Shaping a minibinder for the Gimesia protein MoeZ

How does a small helical protein grip a surface where greasy and charged side chains lie close together? Nonpolar groups gain from being covered, while charged groups give up water at a cost and need partners in return. A site on the putative adenylyltransferase/sulfurtransferase MoeZ from Gimesia poses both problems for a 63-residue minibinder. Every structure and binding effect here is computed rather than measured.

Target sequence: MKWTCAVVFTLLITSMGFAVEHTKDSLATIKKNVESKKAVLVDVREKGEWDAGHVKGAIFLPLSSLQDGITAAEQKKLPQDKVVYLHCAVGFRAKIAASLLKKYNDKVRPLPQGYEELIESGFQKSK

Starting binder: QDEDEDERWIRLYRMMMEMVELLKKKGYSERFAYRILRKLEKMPDEERIVEFMRELREEVENQ

Modelled complex:
């Protein structure tokens, strides 16, 4: 009967996390900045999720479209003079999107909050 | 470096999307496939994500 615990030790070291971290901006700050047009909100979820419901005025920029290279059209969706808040369903994809976008836009800020939390906190749902 | 670590996470996400497409190909609903994606996204580390995907792939491919 063999039990090997050594595998657990090795794999725990590889959980260092992303280089890009979630923003520390509060939801109140994010909402205020977006409503005052000092920032934009970008939804990096996939089309099926977007079609099921999205935040009013959000920019649709699905993560799957960014992974194979960022087109000029996609870059044009992002203002260079405003904070660019990125959100997804739970915060994971927002960090990946920020990693892909940071060399094109130095104002990207990935949210730890997901779509449902945004709606619950008072962001308007689009119809 | 930071860029190498980012590329690791991008590759992991690509693998996760391949799992989503496999589920859809096997007849699971899009809603279910995205529920699995959200479950993967909540896992604490890459090892847990990869292990879950391996187990799930085995389960769905043996059906």
């Amino acid at each position: 009967m063999k039990w090997t615990c050594a595998v657990v030790f090795t794999l725990l070291i590889t959980s260092m996390g992303f280089a890009v971290e979630h923003t520390k901006d509060s939801l109140a700050t994010i909402k205020k900045n977006v409503e005052s047009k000092k920032a934009v909100l970008v939804d990096v979820r996939e089309k099926g999720e977007w079609d099921a419901g999205h935040v009013k005025g959000a920019i649709f920029l699905p993560l799957s479209s960014l992974q194979d290279g960022i087109t000029a059209a996609e870059q044009k969706k992002l203002p260079q003079d405003k904070v660019v808040y990125l959100h997804c369903a739970v915060g994971f994809r927002a960090k990946i999107a920020a990693s892909l976008l940071k060399k094109y836009n130095d104002k990207v800020r990935p949210l730890p909050q997901g779509y449902e939390e945004l709606i619950e906190s008072g962001f308007q749902k689009s119809k | 470096q930071d860029e190498d670590e980012d590329e690791r996470w991008i590759r992991l996400y690509r693998m996760m999307m391949e799992m989503v497409e496999l589920l859809k190909k096997k007849g699971y609903s899009e809603r279910f496939a995205y529920r699995i994606l959200r479950k993967l996204e909540k896992m604490p580390d890459e090892e847990r994500i990869v292990e879950f995907m391996r187990e799930l792939r085995e389960e769905v491919e043996n059906q």

The binder faces the target with its first two helices. Each mutant is made from the best design so far, called the parent, and compared with it. Substitutions always refer to the binder.

What happens with I10L, Y13K and R38H together? Binder Ile10 touches target Leu100 and hydrogen-bonds through its backbone to Gln67. Binder Tyr13 hydrogen-bonds to target Glu46 and lies against Leu63, Gln67, Arg93 and Ile96, while binder Arg38 pairs with target Glu49 and touches Ala89.

Result: Predicted affinity falls, and the starting design stays. The mutant has no reliable placement on the target. Losing the well-connected tyrosine ring is a plausible cause, but the substitutions cannot be separated.

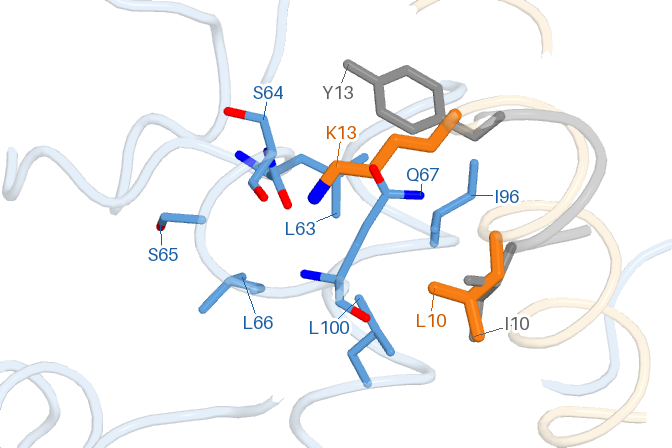
Y13K and I10L overlaid near target Leu63, Gln67, Ile96 and Leu100, with old side chains gray, new ones orange and target residues blue. The close-ups each come from a single predicted structure, whose polar contacts are dashed; some don't hold up in repeat predictions, and the text doesn't count them.

What does D6L do? In the first helix, binder Asp6 hydrogen-bonds to target Ser99 and forms a salt bridge with Lys102.

Result: Computed binding goes up sharply, and this mutant becomes the parent. Leu6 rests against target Ile96 and Ser99, and binder Ile10 adds contact with target Gln67. Covering nonpolar surface here appears to be worth more than a salt bridge that competes with water.

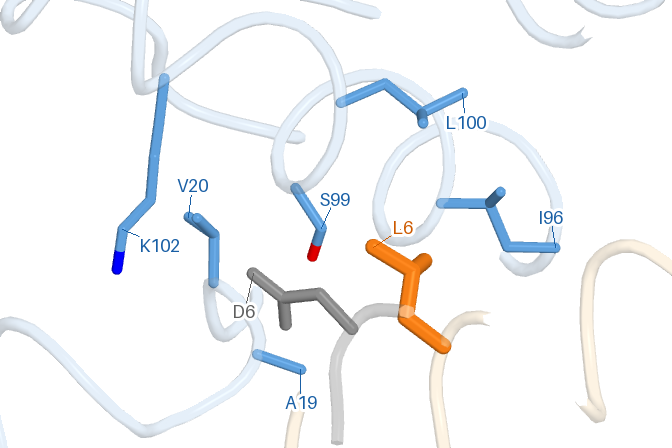
D6L beside target Ile96, Ser99, Leu100 and Lys102.

How do D2M, L6K and I10F fare? Binder Asp2 now touches target Phe18 and hydrogen-bonds to its backbone. Binder Leu6 covers target Ile96 and Ser99, and binder Ile10 meets target Gln67 and Leu100.

Result: The predicted loss is large, with no dependable model of the complex. Lysine would bring charge to a nonpolar contact, and phenylalanine may crowd position 10, though neither is tested alone.

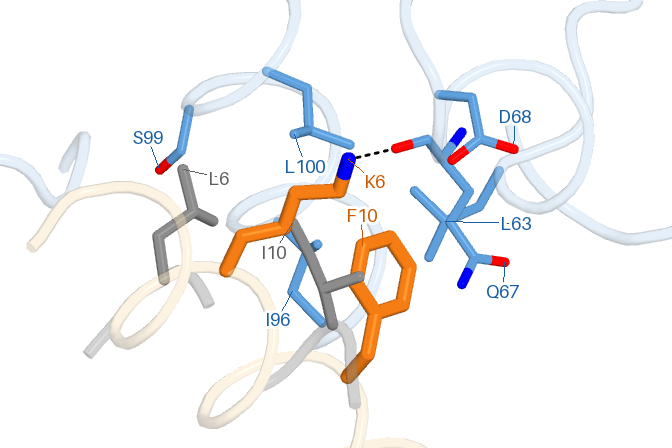
I10F and L6K near target Gln67, Ile96, Ser99 and Leu100.

What about D2I, L6W and M17R? Binder Asp2 and Leu6 have the partners just described, and binder Met17 lies against target Glu46.

Result: Predicted binding is much weaker, and again the binder's placement is uncertain. Tryptophan may be too bulky for the space leucine fills, but the other substitutions could contribute.

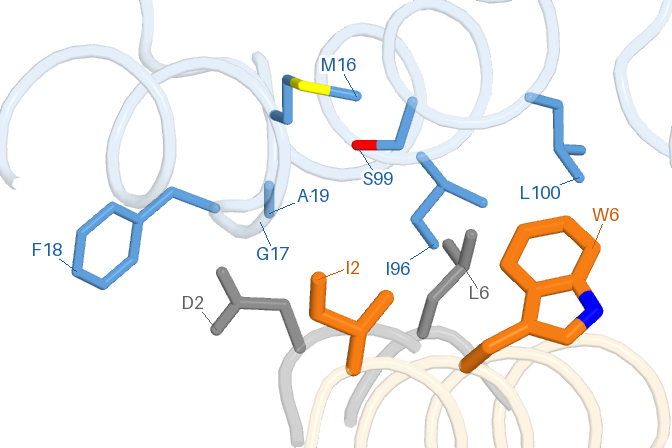
L6W and D2I overlaid near target Phe18, Ala19, Ile96 and Ser99.

Where do W9A, M17R and K42R lead? Binder Trp9 touches target Phe92 and Ile96, binder Met17 touches target Glu46, and binder Lys42, in the second helix, touches target Val90.

Result: Predicted affinity rises, and all three substitutions carry forward. The binder resettles, with Ala9 against target Met16, Phe18 and Ile96, Arg17 against target Ser64, and Arg42 still at target Val90. Binder Glu5 and Leu6 also reach target Met16 and Phe18, respectively, although binder Ile10 leaves target Leu100. A small residue at position 9 may let the target's Met16 to Phe18 loop approach, but the credit belongs to the set.

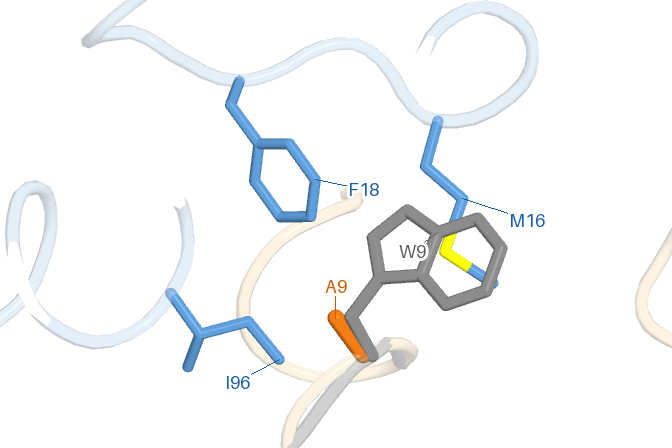
W9A overlaid among target Met16, Phe18 and Ile96.

What follows from E41A? In the second helix, binder Glu41 lies along target Val90 and Phe92 and forms a salt bridge with Arg93.

Result: Computed binding goes down steeply, and no trustworthy complex emerges. Alanine has neither the reach nor the charge of glutamate, so both the nonpolar contact and the ion pair are probably lost.

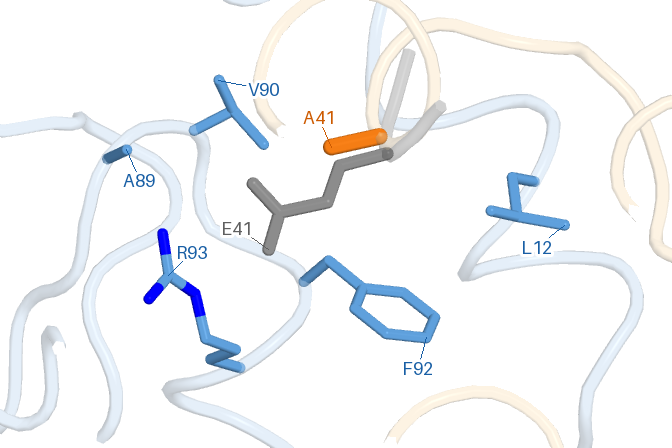
E41A overlaid near target Val90, Phe92 and Arg93.

Do R14K and R54E matter? Binder Arg14 only grazes target Gln67 and Asp68, and binder Arg54, in the third helix, has no lasting partner on the target.

Result: Predicted binding is essentially unchanged, so the parent stays. Lys14 brushes target Gln67 and Glu54 remains clear of the interface. Neither position appears to bear much load.

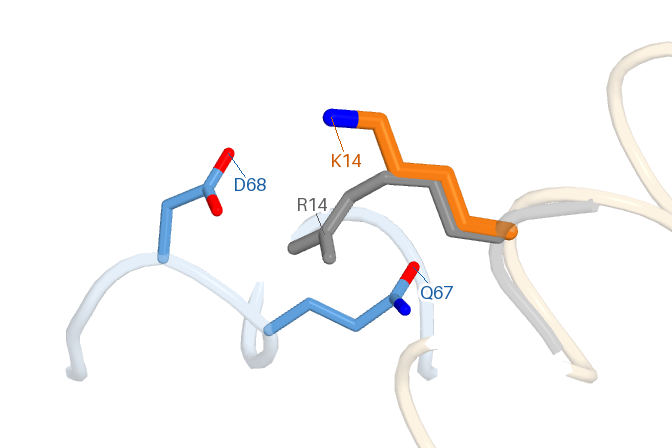
R14K beside target Gln67 and Asp68.

What is the effect of K24I and E30S? Binder Lys24 makes no regular contact with the target, and binder Glu30 just brushes target Gly48.

Result: Computed binding holds level, and neither substitution is kept. Ile24 finds no partner and Ser30 is as marginal as the glutamate. A nonpolar side chain presumably adds little with no target surface to cover.

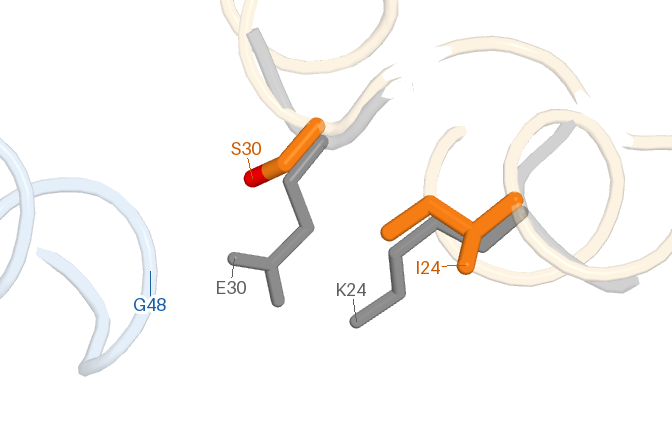
E30S and K24I, with target Gly48.

How does the binder respond to A9Y, Y34H and P44W? Its Ala9 sits against target Met16, Phe18 and Ile96, and its Tyr34 against target Glu46, Gly48 and Glu49. Its Pro44, in the loop after the second helix, skims target Leu11 and Leu12.

Result: The combination is computed to be strongly unfavorable. In an altered arrangement, Tyr9 trades target Met16 for Phe92, His34 keeps only target Glu49, and Trp44 reaches target His22, Gly91, Phe92 and Lys95. The new contacts apparently do not repay the disturbance to the old fit.

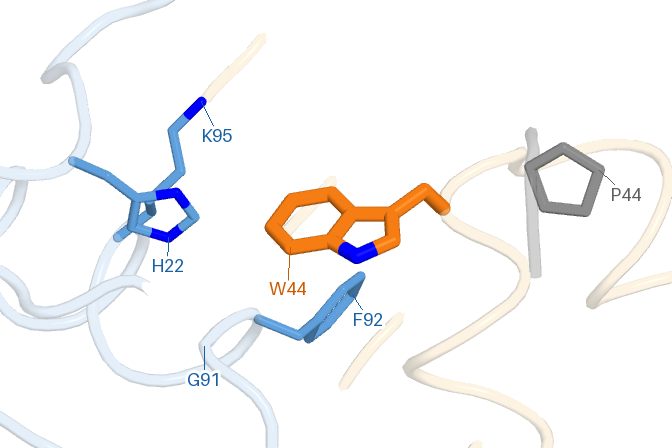
P44W overlaid near target His22, Gly91, Phe92 and Lys95.

What does P44G do by itself? Binder Pro44 has only that faint contact with target Leu11 and Leu12.

Result: Predicted affinity falls sharply. Gly44 has no stable partner, the binder moves, and its Glu5 and Ala9 lose target Met16 and Phe18, respectively. Proline's own contacts hardly explain so large an effect. More likely its ring holds the loop in a useful shape, which flexible glycine cannot enforce.

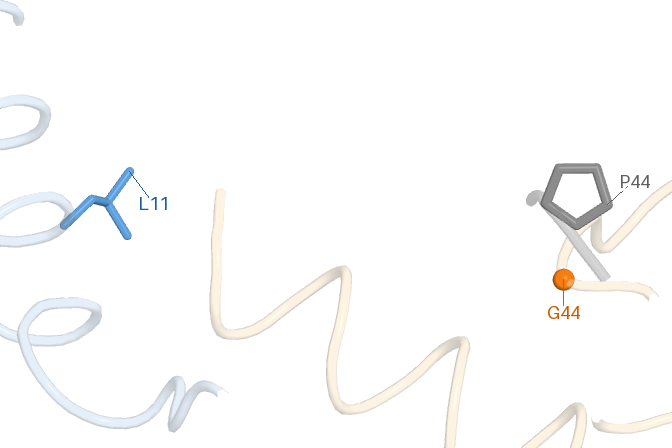
P44G near target Leu11.

And R14K alone? Binder Arg14 lies at the fringe of target Gln67 and Asp68.

Result: There is no clear predicted gain or loss, and arginine stays. Lys14 touches target Gln67 and pairs with Asp68, while binder Ile10 regains target Leu100. A salt bridge in a model evidently need not improve the design, and either positive residue seems to serve.

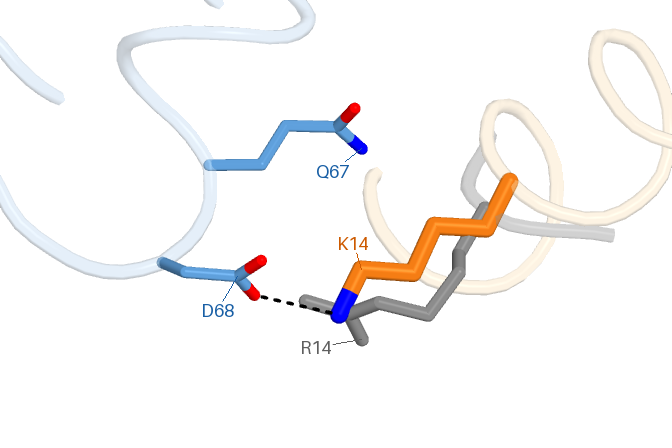
R14K with target Gln67 and Asp68.

What comes of D2P and R38H? In this parent, binder Asp2 has no persistent target contact, and binder Arg38 leans on target Ala89 and Val90.

Result: Predicted binding is stronger, and the pair enters the parent. Pro2 meets target Phe18, while His38 hydrogen-bonds to target Glu49 and touches Ala89. Proline suits the start of a helix and offers a nonpolar ring, and histidine supplies a compact polar partner, so either could help. R38H also appears in the first mutant, a reminder that a group's outcome is no verdict on each member.

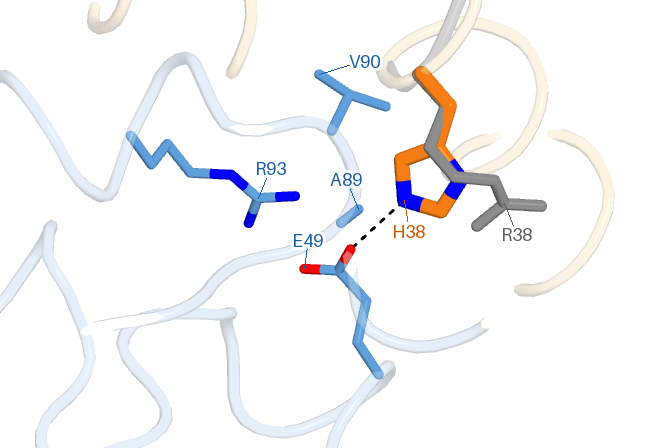
R38H among target Glu49, Ala89, Val90 and Arg93.

How do R8L, P44G and R57Y play out? Binder Arg8 touches target Met16, binder Pro44 skims target Thr10, Leu11 and Leu12, and binder Arg57 has no regular target partner.

Result: Computed binding goes down, and the parent stands. Leu8 and Gly44 make no lasting contact, while Tyr57 finds target Trp3. The binder is displaced, loosening its hold on target Met16 and Phe18. Glycine at 44 is a reasonable suspect, given its predicted cost alone.

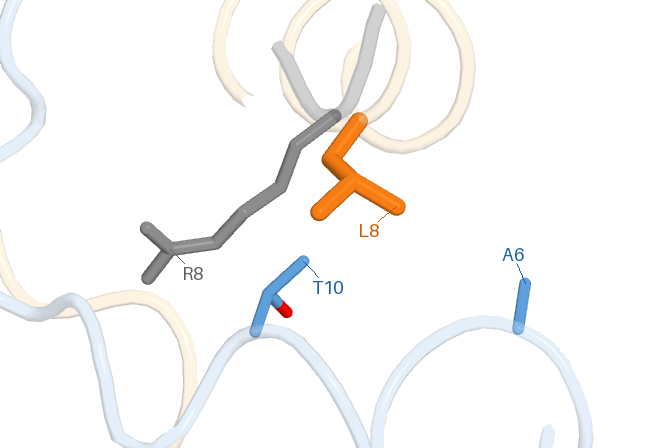
R8L overlaid near target Ala6 and Thr10.

What does shortening a side chain with E41D do? Binder Glu41 spans target Val90 and Phe92 and pairs with Arg93.

Result: This is a predicted loss. The binder docks differently, with Asp41 touching target Phe92 and pairing with Lys95 instead. Since the charge is preserved, glutamate's extra carbon probably provides the reach needed for Arg93 in the parent's arrangement.

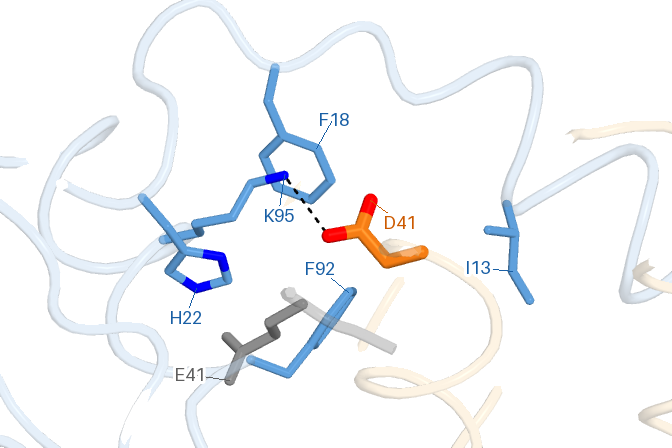
E41D overlaid near target Phe18, Phe92 and Lys95.

What about two tyrosines, L37Y and E41Y? Binder Leu37 lightly touches target Glu49 and Arg93, and binder Glu41 has the same partners as before.

Result: Predicted affinity falls a long way. Tyr37 hydrogen-bonds to target Arg93, but Tyr41 keeps only target Phe92, and the repositioned binder loses contacts with target Met16 and Phe18. A neutral hydrogen bond may be a poor replacement for the salt bridge, consistent with the other changes at 41.

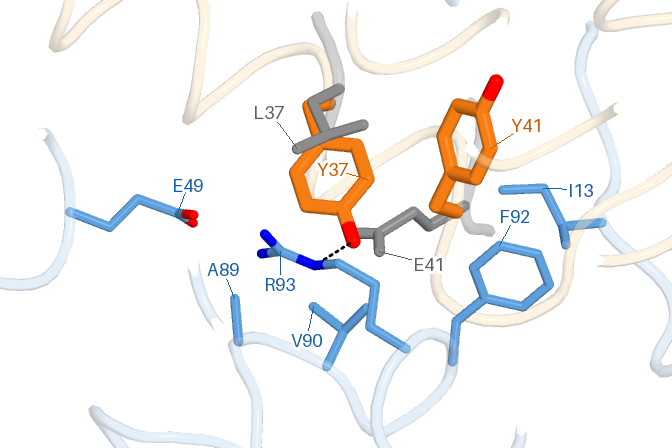
E41Y and L37Y overlaid near target Glu49, Val90, Phe92 and Arg93.

How does H38P behave? Binder His38, within the second helix, hydrogen-bonds to target Glu49 and touches Ala89.

Result: It is computed to be highly unfavorable. Pro38 merely grazes target Val90, and the binder's first helix loses contacts with target Met16 and Phe18. Proline cannot donate a hydrogen bond to Glu49 or to its own helix, so it probably distorts the binder as well as removing a contact.

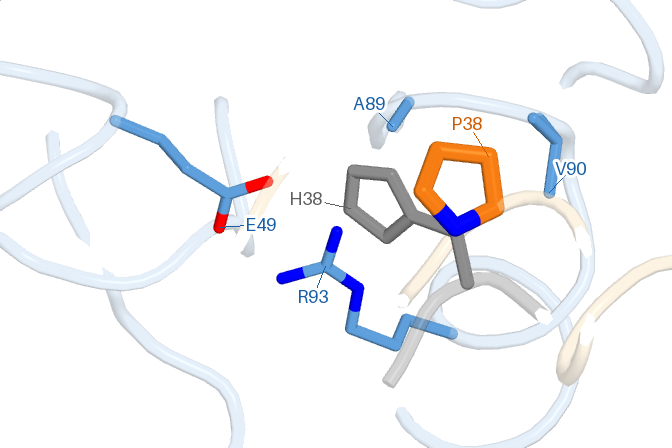
H38P beside target Glu49, Ala89 and Val90.

What do E5L and R17Q bring? Binder Glu5 lies along target Met16, Gly17 and Phe18, and binder Arg17 touches target Ser64.

Result: Predicted binding is weaker, so both are dropped. Leu5 meets target Ile13 and Gly17, and Gln17 hydrogen-bonds to target Gln67. Binder Pro2 loses target Phe18, and binder Arg8 and Ala9 lose target Met16. That loosening may outweigh the new contacts, though it cannot be pinned on either substitution.

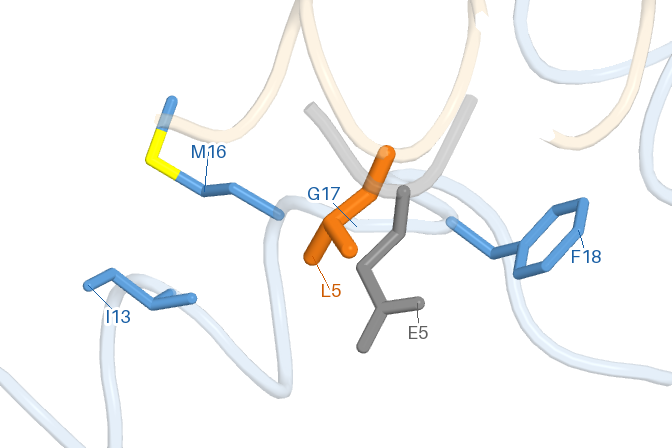
E5L near target Ile13, Met16, Gly17 and Phe18.

How do M16D and R42A compare with the parent? Binder Met16 rests on target Phe92, and binder Arg42 on target Val90.

Result: Computed binding goes down heavily. Asp16 and Ala42 scarcely reach those partners, and the binder changes position, despite a new salt bridge from its Arg17 to target Glu46. Both substitutions remove long side chains from nonpolar surface, and aspartate puts a charge near an aromatic ring, so each plausibly contributes.

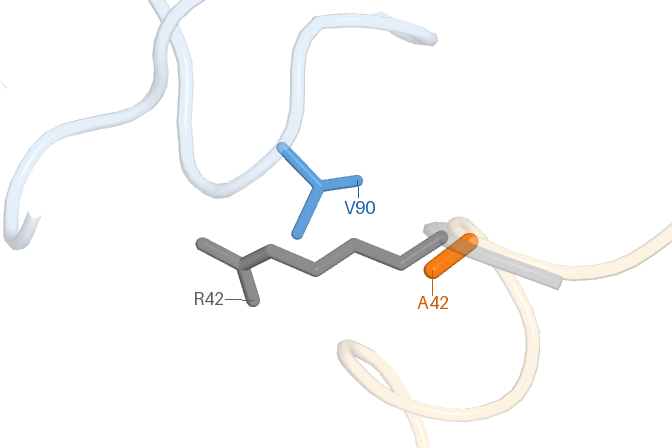
R42A overlaid beside target Val90.

What happens with E5W, A9W and R17T? Binder Glu5 touches target Met16, Gly17 and Phe18, binder Ala9 touches target Met16, Phe18 and Ile96, and binder Arg17 touches target Ser64.

Result: Predicted affinity falls, and the parent is retained. Trp5 meets target Phe18 and Ala19, Trp9 meets target Phe92 and Ile96, and Thr17 has no steady partner. Binder Leu6 loses target Ile96, and the backbone hydrogen bond between binder Met43 and target Leu12 disappears. The large rings may obstruct the close fit that alanine permits.

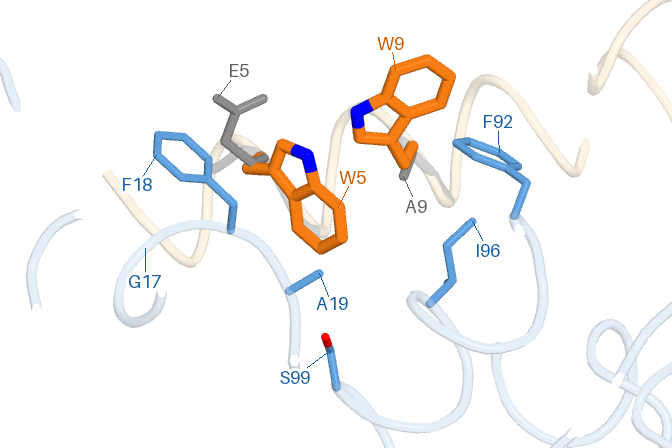
E5W and A9W overlaid near target Phe18, Ala19, Phe92 and Ile96.

The best design overall carries D2P, D6L, W9A, M17R, R38H and K42R. Its predicted binding is much stronger than that of the starting design, and its interface is modelled with confidence.

Final binder: QPEDELERAIRLYRMMREMVELLKKKGYSERFAYRILHKLERMPDEERIVEFMRELREEVENQ

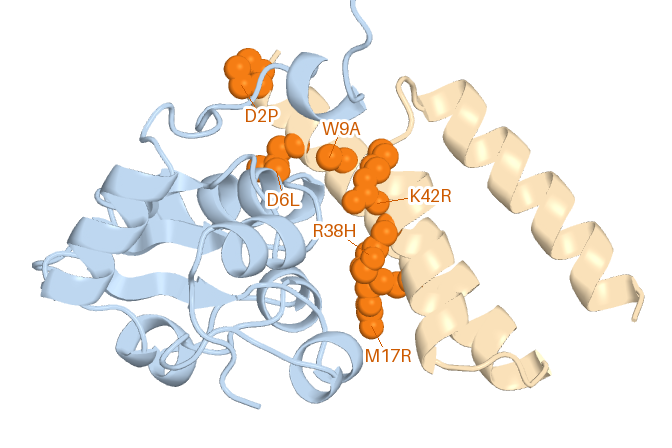
The whole final complex, with the target pale blue, the binder pale orange and side chains that differ from the start as orange spheres.

What, then, does this target want? On the binder's first helix, the predictions favor a medium-sized nonpolar residue at 6, where leucine covers target Phe18, Ile96 and Ser99. With less certainty, because these positions change only in groups, they favor proline at 2, glutamate at 5 and alanine at 9 against the target's Met16 to Phe18 loop. The same caution applies to keeping binder Ile10 by target Gln67 and Leu100, binder Tyr13 by target Glu46, and binder Met16 by target Phe92.

On the second helix, the predictions favor glutamate at 41, with both the length and the charge to pair with target Arg93. Binder Tyr34 and His38 suit the region around target Glu49, and a long side chain at 42 covers target Val90, although those choices are not isolated. The following loop does best with proline at 44, next to Met43 and its backbone bond to target Leu12.

The clearest things to avoid are shortening binder Glu41, placing proline at 38 and loosening the loop with glycine at 44. Bulky rings at 6 or 9 and charge at 6 or 16 also accompany predicted losses. The substitutions tried at binder positions 14, 24, 30 and 54 make little computed difference.